The site on this target, a putative MobA-like protein from an unclassified Pantoea, is built largely from loops. It mixes exposed backbone with small nonpolar patches and scattered charges, so a binder must bury hydrophobic surface while finding partners for the polar groups it covers. The starting design is a 63-residue minibinder that lays two helices across the site. All structures and outcomes here come from prediction, and real binding may differ.

Target sequence: MTAATPGILILAAGKGTRYIASGGSGNKLLARLDDQTTTVIETVIAEAKLSGLPVALVTRPEYQAVQQHAAKAGVQLIVCDSRGSGETIAAGVAMTGMWSGWIIALGDMPWIAAEHYQQVWRALEQGAPQVRLTHDGKPGHPVGFSHAFADALRQLRGDEGARSLLHPKLLLSLLADARVQRDIDSL

Starting design: MSEEELEEKEDKLMKLLKSLYAAAYRAARKGIISREAGLRIMKKLIEFMLELDESRKERRRKR

Folding the sequences together gives this model.
């Protein structure tokens, strides 16, 4: 049996509480960027696919438009009535057990490019247990985990995010650029 | 052995553990060992790395 590759797990089950509180309306993942005809989530999916890695997306049962975008793009769709990011990650990992690792991507960060996913992928492939992109001395996204963390990822609960699993001695931090820290809530 | 020499040996051991982790990952990927065996080895190496780090932290707290 040969080892599989890491895959990109797109988290798209958030309810957008910060987006609504900042004056946004509707599902922020369906908002359109500036002069673009595509939605935020379509952009995220497209960049993930351009990386050449397997892609899965976790979203809510009521987010039918997000589900349709995932299906149209041919990415693995995982539907979960999650109550927080921990449960979203856990559901995604449980359904992608054949992957050799997980690159955790946030559905509200459309500026993450295929090259960022590839940077994390190469570090995982070289045997780094955990990988994070950084800019200006501060943490960014995406974050990658080898399959050795599958059980820990599946056990995340509530709003406990993937960063809770990071250990400084296991973590490889890689320099990137400002795009790795930008989400649509920081408009 | 001085505290500085001990910490240097711990750093060398940590580098060795990371190197063995990467080797196990590659061996499983190439099919030299099974995926299951590779995962078991990688998990044990992570345990050692975390135990080494905790032991060093406990010693530093005593100072």
């Amino acid at each position: 049996m040969t080892a599989a590759t890491p895959g990109i797990l797109i988290l798209a089950a958030g309810k957008g509480t910060r987006y609504i509180a900042s004056g946004g309306s509707g599902n922020k993942l369906l908002a359109r960027l500036d002069d673009q005809t595509t939605t935020v989530i379509e952009t995220v999916i497209a960049e993930a696919k351009l990386s050449g890695l397997p892609v899965a997306l976790v979203t809510r049962p009521e987010y039918q438009a997000v589900q349709q975008h995932a299906a149209k793009a041919g990415v693995q769709l995982i539907v979960c009535d999650s109550r927080g990011s921990g449960e979203t990650i856990a559901a995604g990992v449980a359904m992608t057990g054949m992957w050799s690792g997980w690159i955790i991507a946030l559905g509200d960060m459309p500026w993450i490019a295929a090259e960022h996913y590839q940077q994390v992928w190469r570090a995982l492939e070289q045997g780094a247990p955990q990988v994070r992109l950084t800019h200006d001395g501060k943490p960014g996204h995406p974050v990658g985990f080898s399959h050795a963390f599958a059980d820990a990822l599946r056990q995340l609960r509530g709003d406990e995010g993937a960063r809770s699993l990071l250990h400084p001695k296991l973590l490889l931090s890689l320099l990137a650029d400002a795009r790795v820290q930008r989400d649509i809530d920081s408009l | 052995m001085s505290e500085e020499e001990l910490e240097e040996k711990e750093d060398k051991l940590m580098k060795l553990l990371k190197s063995l982790y990467a080797a196990a990952y590659r061996a499983a990927r190439k099919g030299i060992i099974s995926r299951e065996a590779g995962l078991r080895i990688m998990k044990k190496l992570i345990e050692f790395m975390l135990e080494l780090d905790e032991s060093r932290k406990e010693r530093r707290r005593k100072r």

Each trial is compared with the working design, the best one so far, which at first is the starting design.

Trial 1 combines R35E and D53G, both in helix 2, and is strongly disfavored by the calculation. Binder Arg35 hydrogen-bonds to the target backbone at Gly97, Met98 and Trp99 and to His147, while binder Asp53 rests against target Lys169. The variant has no reliable pose. Glutamate cannot donate hydrogen bonds as arginine does, and glycine tends to loosen a helix, so either could be responsible.

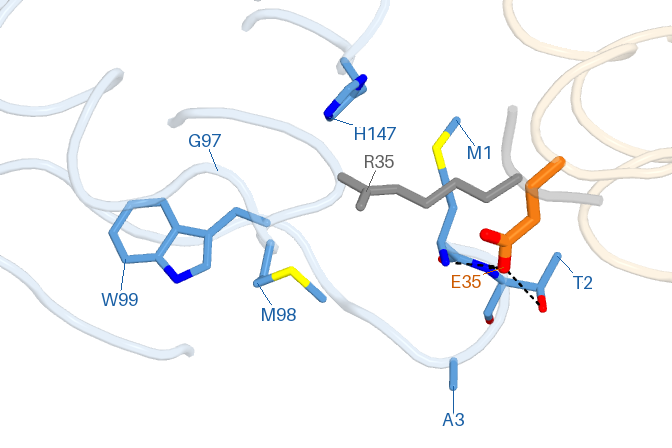
R35E near target Gly97, Met98, Trp99 and His147, with the old side chain gray, the new one orange and target residues blue. Each close-up shows one of several predicted models, with close polar atoms joined by dashes; some don't hold up in repeat predictions, and the text doesn't count them.

Trial 2, M14L with Y25F in helix 1, is expected to reduce affinity. Binder Met14 touches target Lys169, and binder Tyr25 lies against target Leu124, Glu125 and Gly127. Both substitutions are conservative, yet the complex becomes uncertain. The missing hydroxyl or leucine's different shape may matter, but the contacts do not say which.

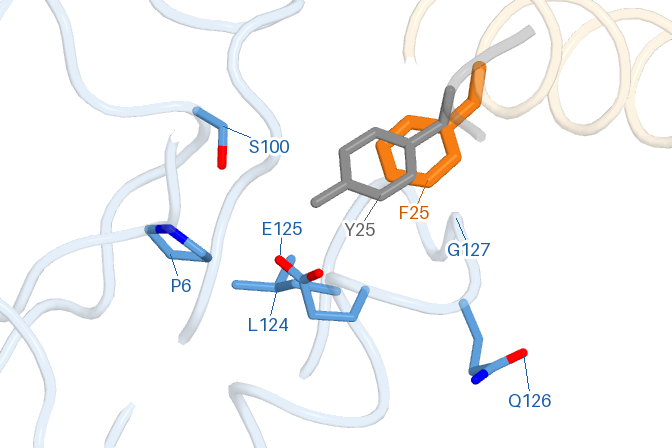
Y25F beside target Ser100, Leu124, Glu125 and Gly127.

In trial 3, L50T alone makes the design much less likely to bind, by the model. Leu50, in binder helix 2, covers target His167 and Leu170, and with threonine there the binder cannot be placed with confidence. A shorter, more polar side chain probably leaves this patch poorly covered.

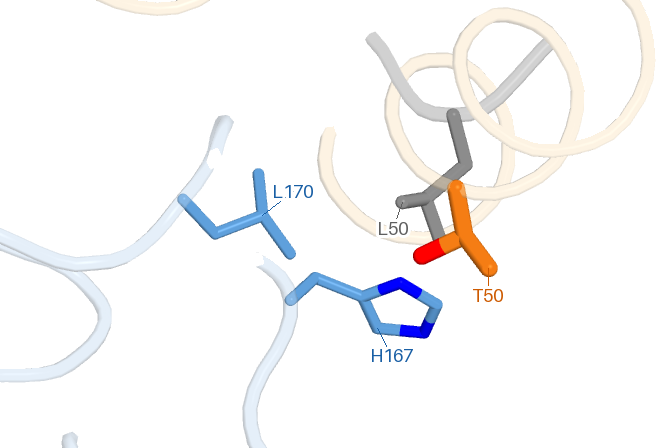
L50T with target His167 and Leu170.

Trial 4 pairs Y21F with M49R and is far inferior by the score. In helix 1, binder Tyr21 sits on target Gly127 and Pro129 and hydrogen-bonds to Ser146. In helix 2, binder Met49 meets target Leu170. No dependable pose emerges. Arginine would bring a positive charge to a nonpolar contact next to target Lys169, a plausible cost, though this trial cannot separate the substitutions.

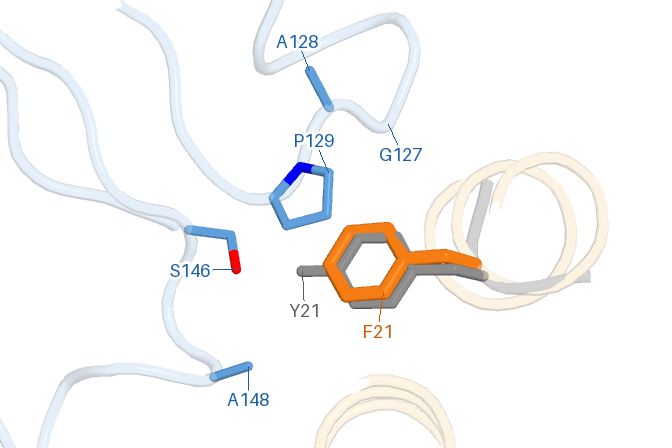
Y21F, overlaid on the earlier design's pose, near target Gly127, Pro129 and Ser146.

With K18E and Y21W, trial 5 is expected to reduce affinity sharply. Lys18, in binder helix 1, donates a hydrogen bond to the backbone of target Lys169, which glutamate cannot do. Tryptophan may also be too large for the space by target Pro129. The binding mode is unresolved, leaving both explanations open.

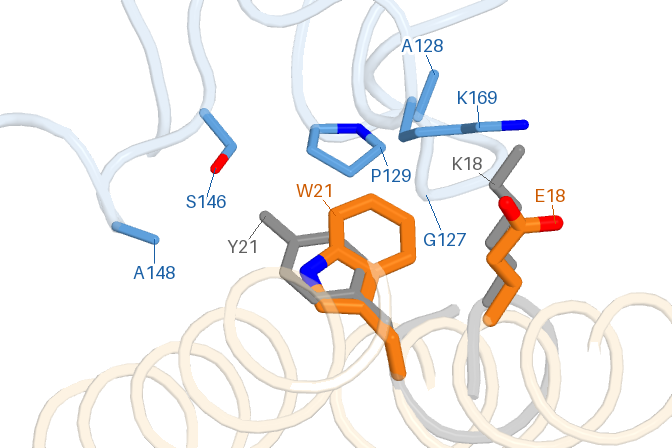
Y21W and K18E, overlaid on the earlier design's pose, with target Pro129, Ser146 and Lys169.

Trial 6 makes R35L by itself, and it is heavily disfavored by the calculation, with no convincing complex. Leucine might imitate the way binder Arg35 leans on target Met98 and His147, but its side chain offers nothing to the backbone of the target's Gly97 to Trp99 loop. This suggests that arginine's polar tip is what counts.

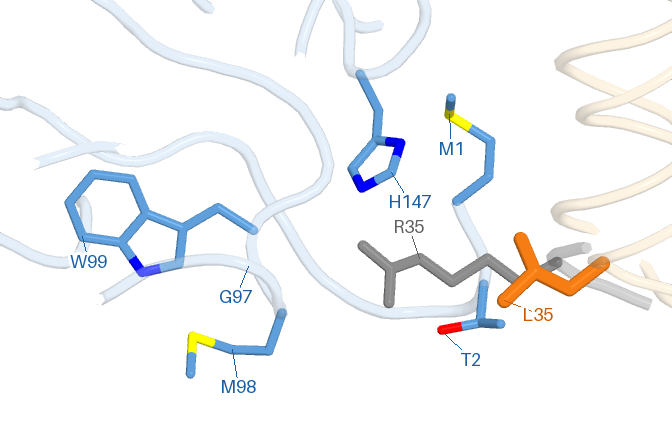
R35L facing target Gly97, Met98, Trp99 and His147.

Trial 7 brings together Y25D, L50K and D53E, and the result is far less likely to bind, by the model. Charges replace both the binder ring beside target Leu124 and Glu125 and the binder leucine over target Leu170, while the acid next to target Lys169 grows longer. No pose is trustworthy. Lost packing and repulsion between binder Asp25 and target Glu125 are reasonable suspects.

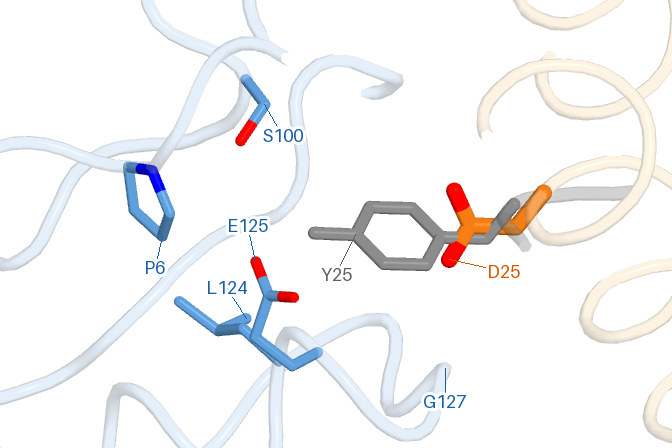
Y25D beside target Leu124, Glu125 and Gly127.

R29H and M49L, in trial 8, are much inferior by the score. Arg29, in binder helix 1, touches target Ala3 and forms a salt bridge with Glu125, which a shorter, mostly neutral histidine is unlikely to keep. Leucine preserves nonpolar character opposite target Leu170 but changes the shape. Without a firm pose, neither can be singled out.

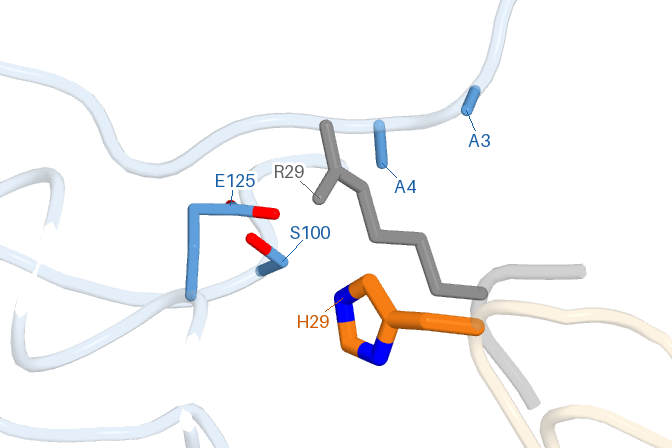
R29H near target Ala3 and Glu125.

Trial 9, carrying A28G, R29N and K43R, is disfavored by the calculation. Binder Ala28 only grazes target Thr2, and Lys43 of helix 2 lies on target Ala148 while pairing with Asp151. The variant's placement is uncertain. Arginine keeps the charge at position 43, but asparagine gives up the salt bridge to target Glu125 and glycine may weaken helix 1.

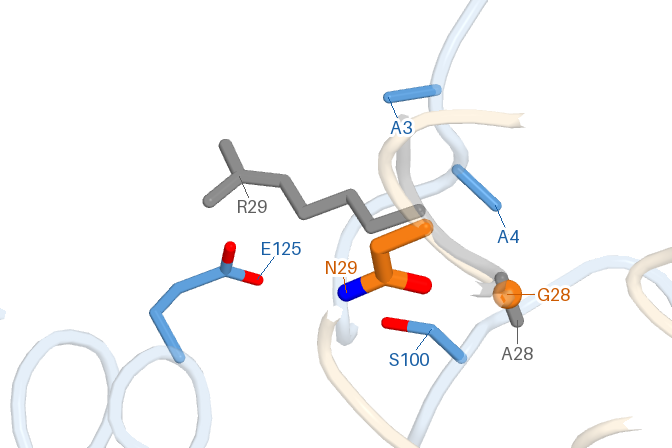
R29N and A28G near target Ala3, Ala4 and Glu125.

Trial 10 introduces Y21L, G31M and R35Q and is expected to reduce affinity greatly. It removes the binder's ring over target Pro129, enlarges a binder loop glycine that brushes target Met1, and puts a shorter, neutral group opposite the target's Gly97 to Trp99 backbone. No credible pose results. That fits the earlier losses of Arg35, although the other substitutions may contribute.

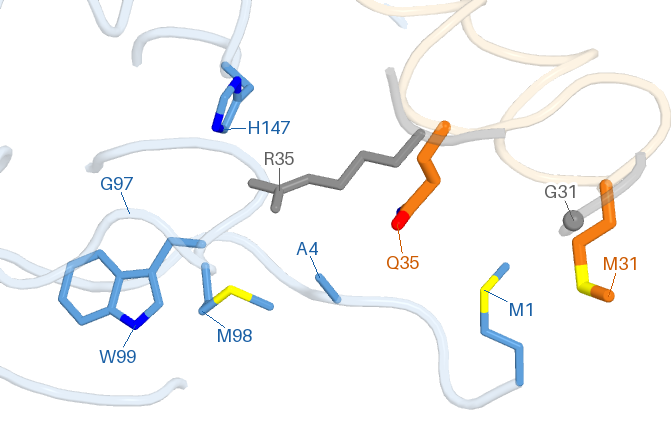
R35Q and G31M with target Met1, Gly97, Met98, Trp99 and His147.

Trial 11, R29K with K43L, is strongly favored by the calculation and becomes the working design. Binder Lys29 keeps the salt bridge to target Glu125 and trades the Ala3 contact for a hydrogen bond to the Ala4 backbone. Binder Leu43 gives up the salt bridge to target Asp151 but stays on Ala148, where binder Met42 now joins it. A more hydrophobic cover for Ala148 and a better placed positive charge could each explain the gain.

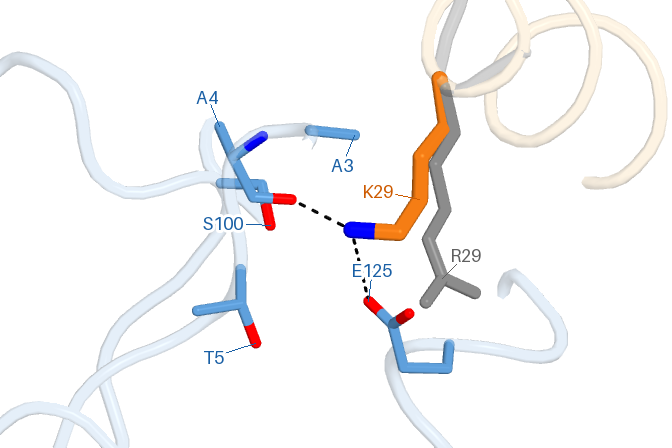
R29K with target Ala3, Ala4 and Glu125.

In trial 12, A22Y is far inferior by the score. Ala22, in binder helix 1, sits against target Gly127, and tyrosine extends that contact to Ala128. Binder Tyr21 and Tyr25 gain hydrogen bonds to the target backbone, but Tyr21 loses its packing on target Gly127 and Ala148 and its bond to Ser146. The added bulk seems to displace a neighboring ring, at a cost the new contacts do not repay.

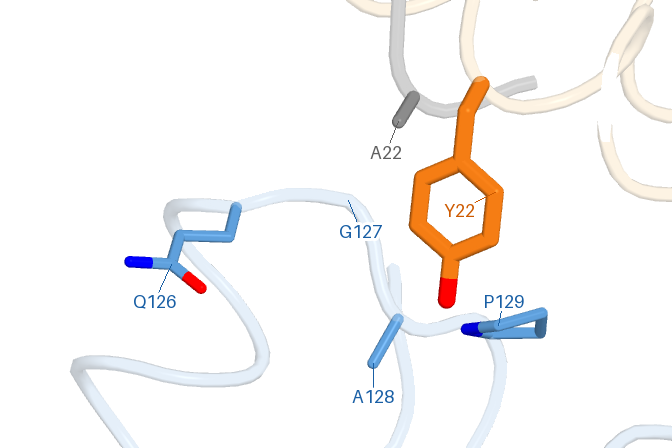
A22Y against target Gln126, Gly127, Ala128 and Pro129.

Trial 13 makes Y21F alone, which is expected to enhance affinity and is carried forward. The binder's ring still touches target Gly127, Pro129 and Ala148, and now packs against Ser146 in place of the hydrogen bond. The hydroxyl appears dispensable in this largely nonpolar niche. That casts suspicion on M49R in trial 4, although the rest of the binder has since changed.

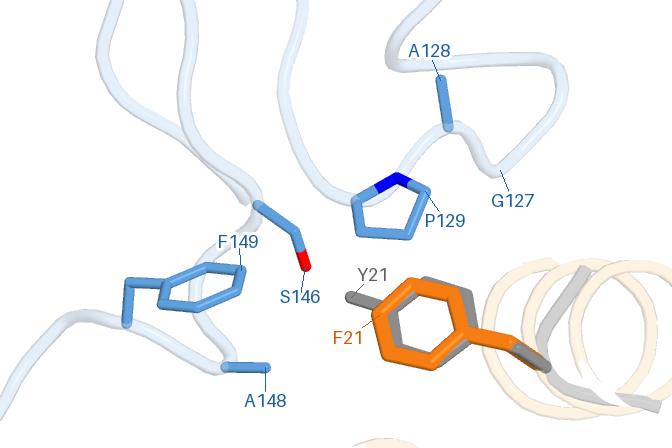
Y21F among target Gly127, Pro129, Ser146 and Ala148.

R56Q, in trial 14, leaves the design about as likely to bind, by the model, and is not kept. Arg56, in binder helix 2, holds a positive charge near target Lys169, whereas glutamine is neutral and makes only glancing contact. Any repulsion here is probably minor, perhaps because solvent screens it.

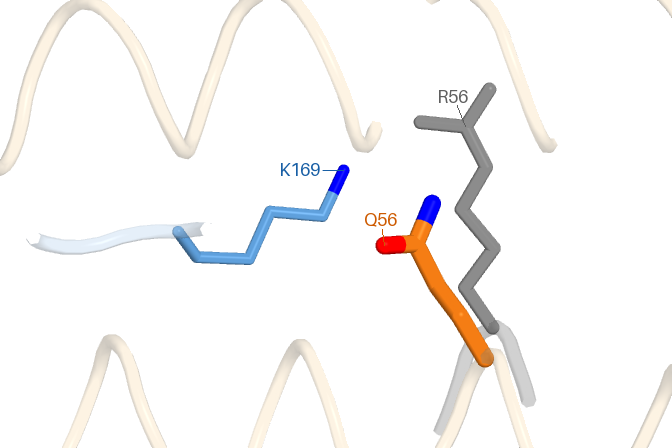
R56Q next to target Lys169.

Trial 15, M42F in helix 2, is strongly disfavored by the calculation. Phenylalanine touches target His147 and Ala148 just as methionine does, but binder Tyr25 loses its packing on target Ser100 and His147. The rigid ring may disturb a fit that flexible methionine allows.

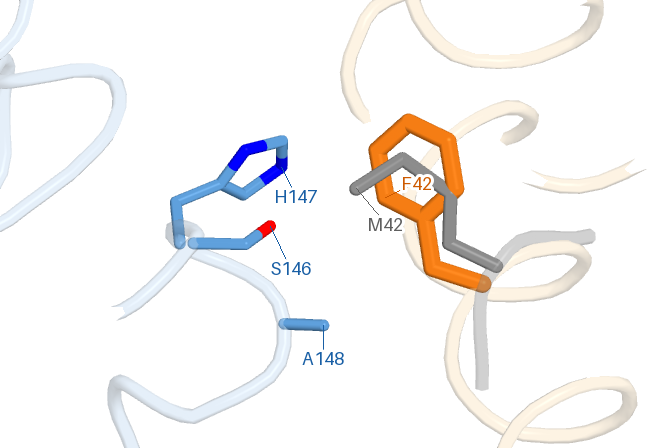
M42F against target Ser146, His147 and Ala148.

Trial 16 combines M14I, L45A and M49I, is superior by the score, and becomes the working design. Binder Ile14 keeps the contact with target Lys169, and binder Ile49 the one with Leu170. Position 45, in helix 2, has no persistent target contact before or after. The contacts therefore do not explain the gain, and no single substitution can be credited.

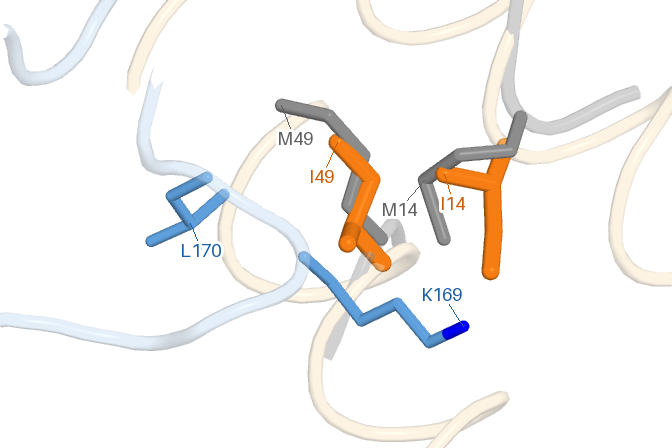
M49I and M14I with target Lys169 and Leu170.

The best design overall carries M14I, Y21F, R29K, K43L, L45A and M49I. It is strongly favored over the start by the calculation, and its interface is predicted with confidence.

Final design: MSEEELEEKEDKLIKLLKSLFAAAYRAAKKGIISREAGLRIMLKAIEFILELDESRKERRRKR

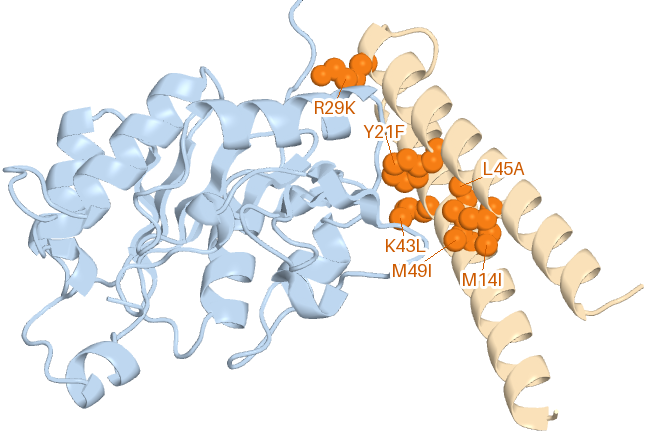
The final complex, with the target pale blue, the binder pale orange and side chains that differ from the start shown as orange spheres.

Against this target, the predictions favor a nonpolar core of moderate bulk. Binder Phe21 fits by target Gly127, Pro129 and Ala148, with a small Ala22 beside it and Tyr25 spanning Ser100, Leu124 and Glu125. On helix 2, binder Leu39, Met42 and Leu43 cover the target's His147 and Ala148 patch, while Ile46, Ile49 and Leu50 cover the surface around Leu170.

Around that core, the predictions favor long, positively charged hydrogen-bond donors: binder Arg35 toward the target's Trp99 backbone, Lys18 toward the Lys169 backbone, and Lys29 toward Glu125 and Ala4. Arg35 has the firmest support, since the others are changed only in combinations. The model disfavors replacing Arg35 with leucine, putting threonine in place of Leu50, and adding aromatic bulk at binder positions 22 or 42. Neither the hydroxyl at position 21 nor the salt bridge to target Asp151 appears necessary, and neutralizing position 56 brings no predicted gain.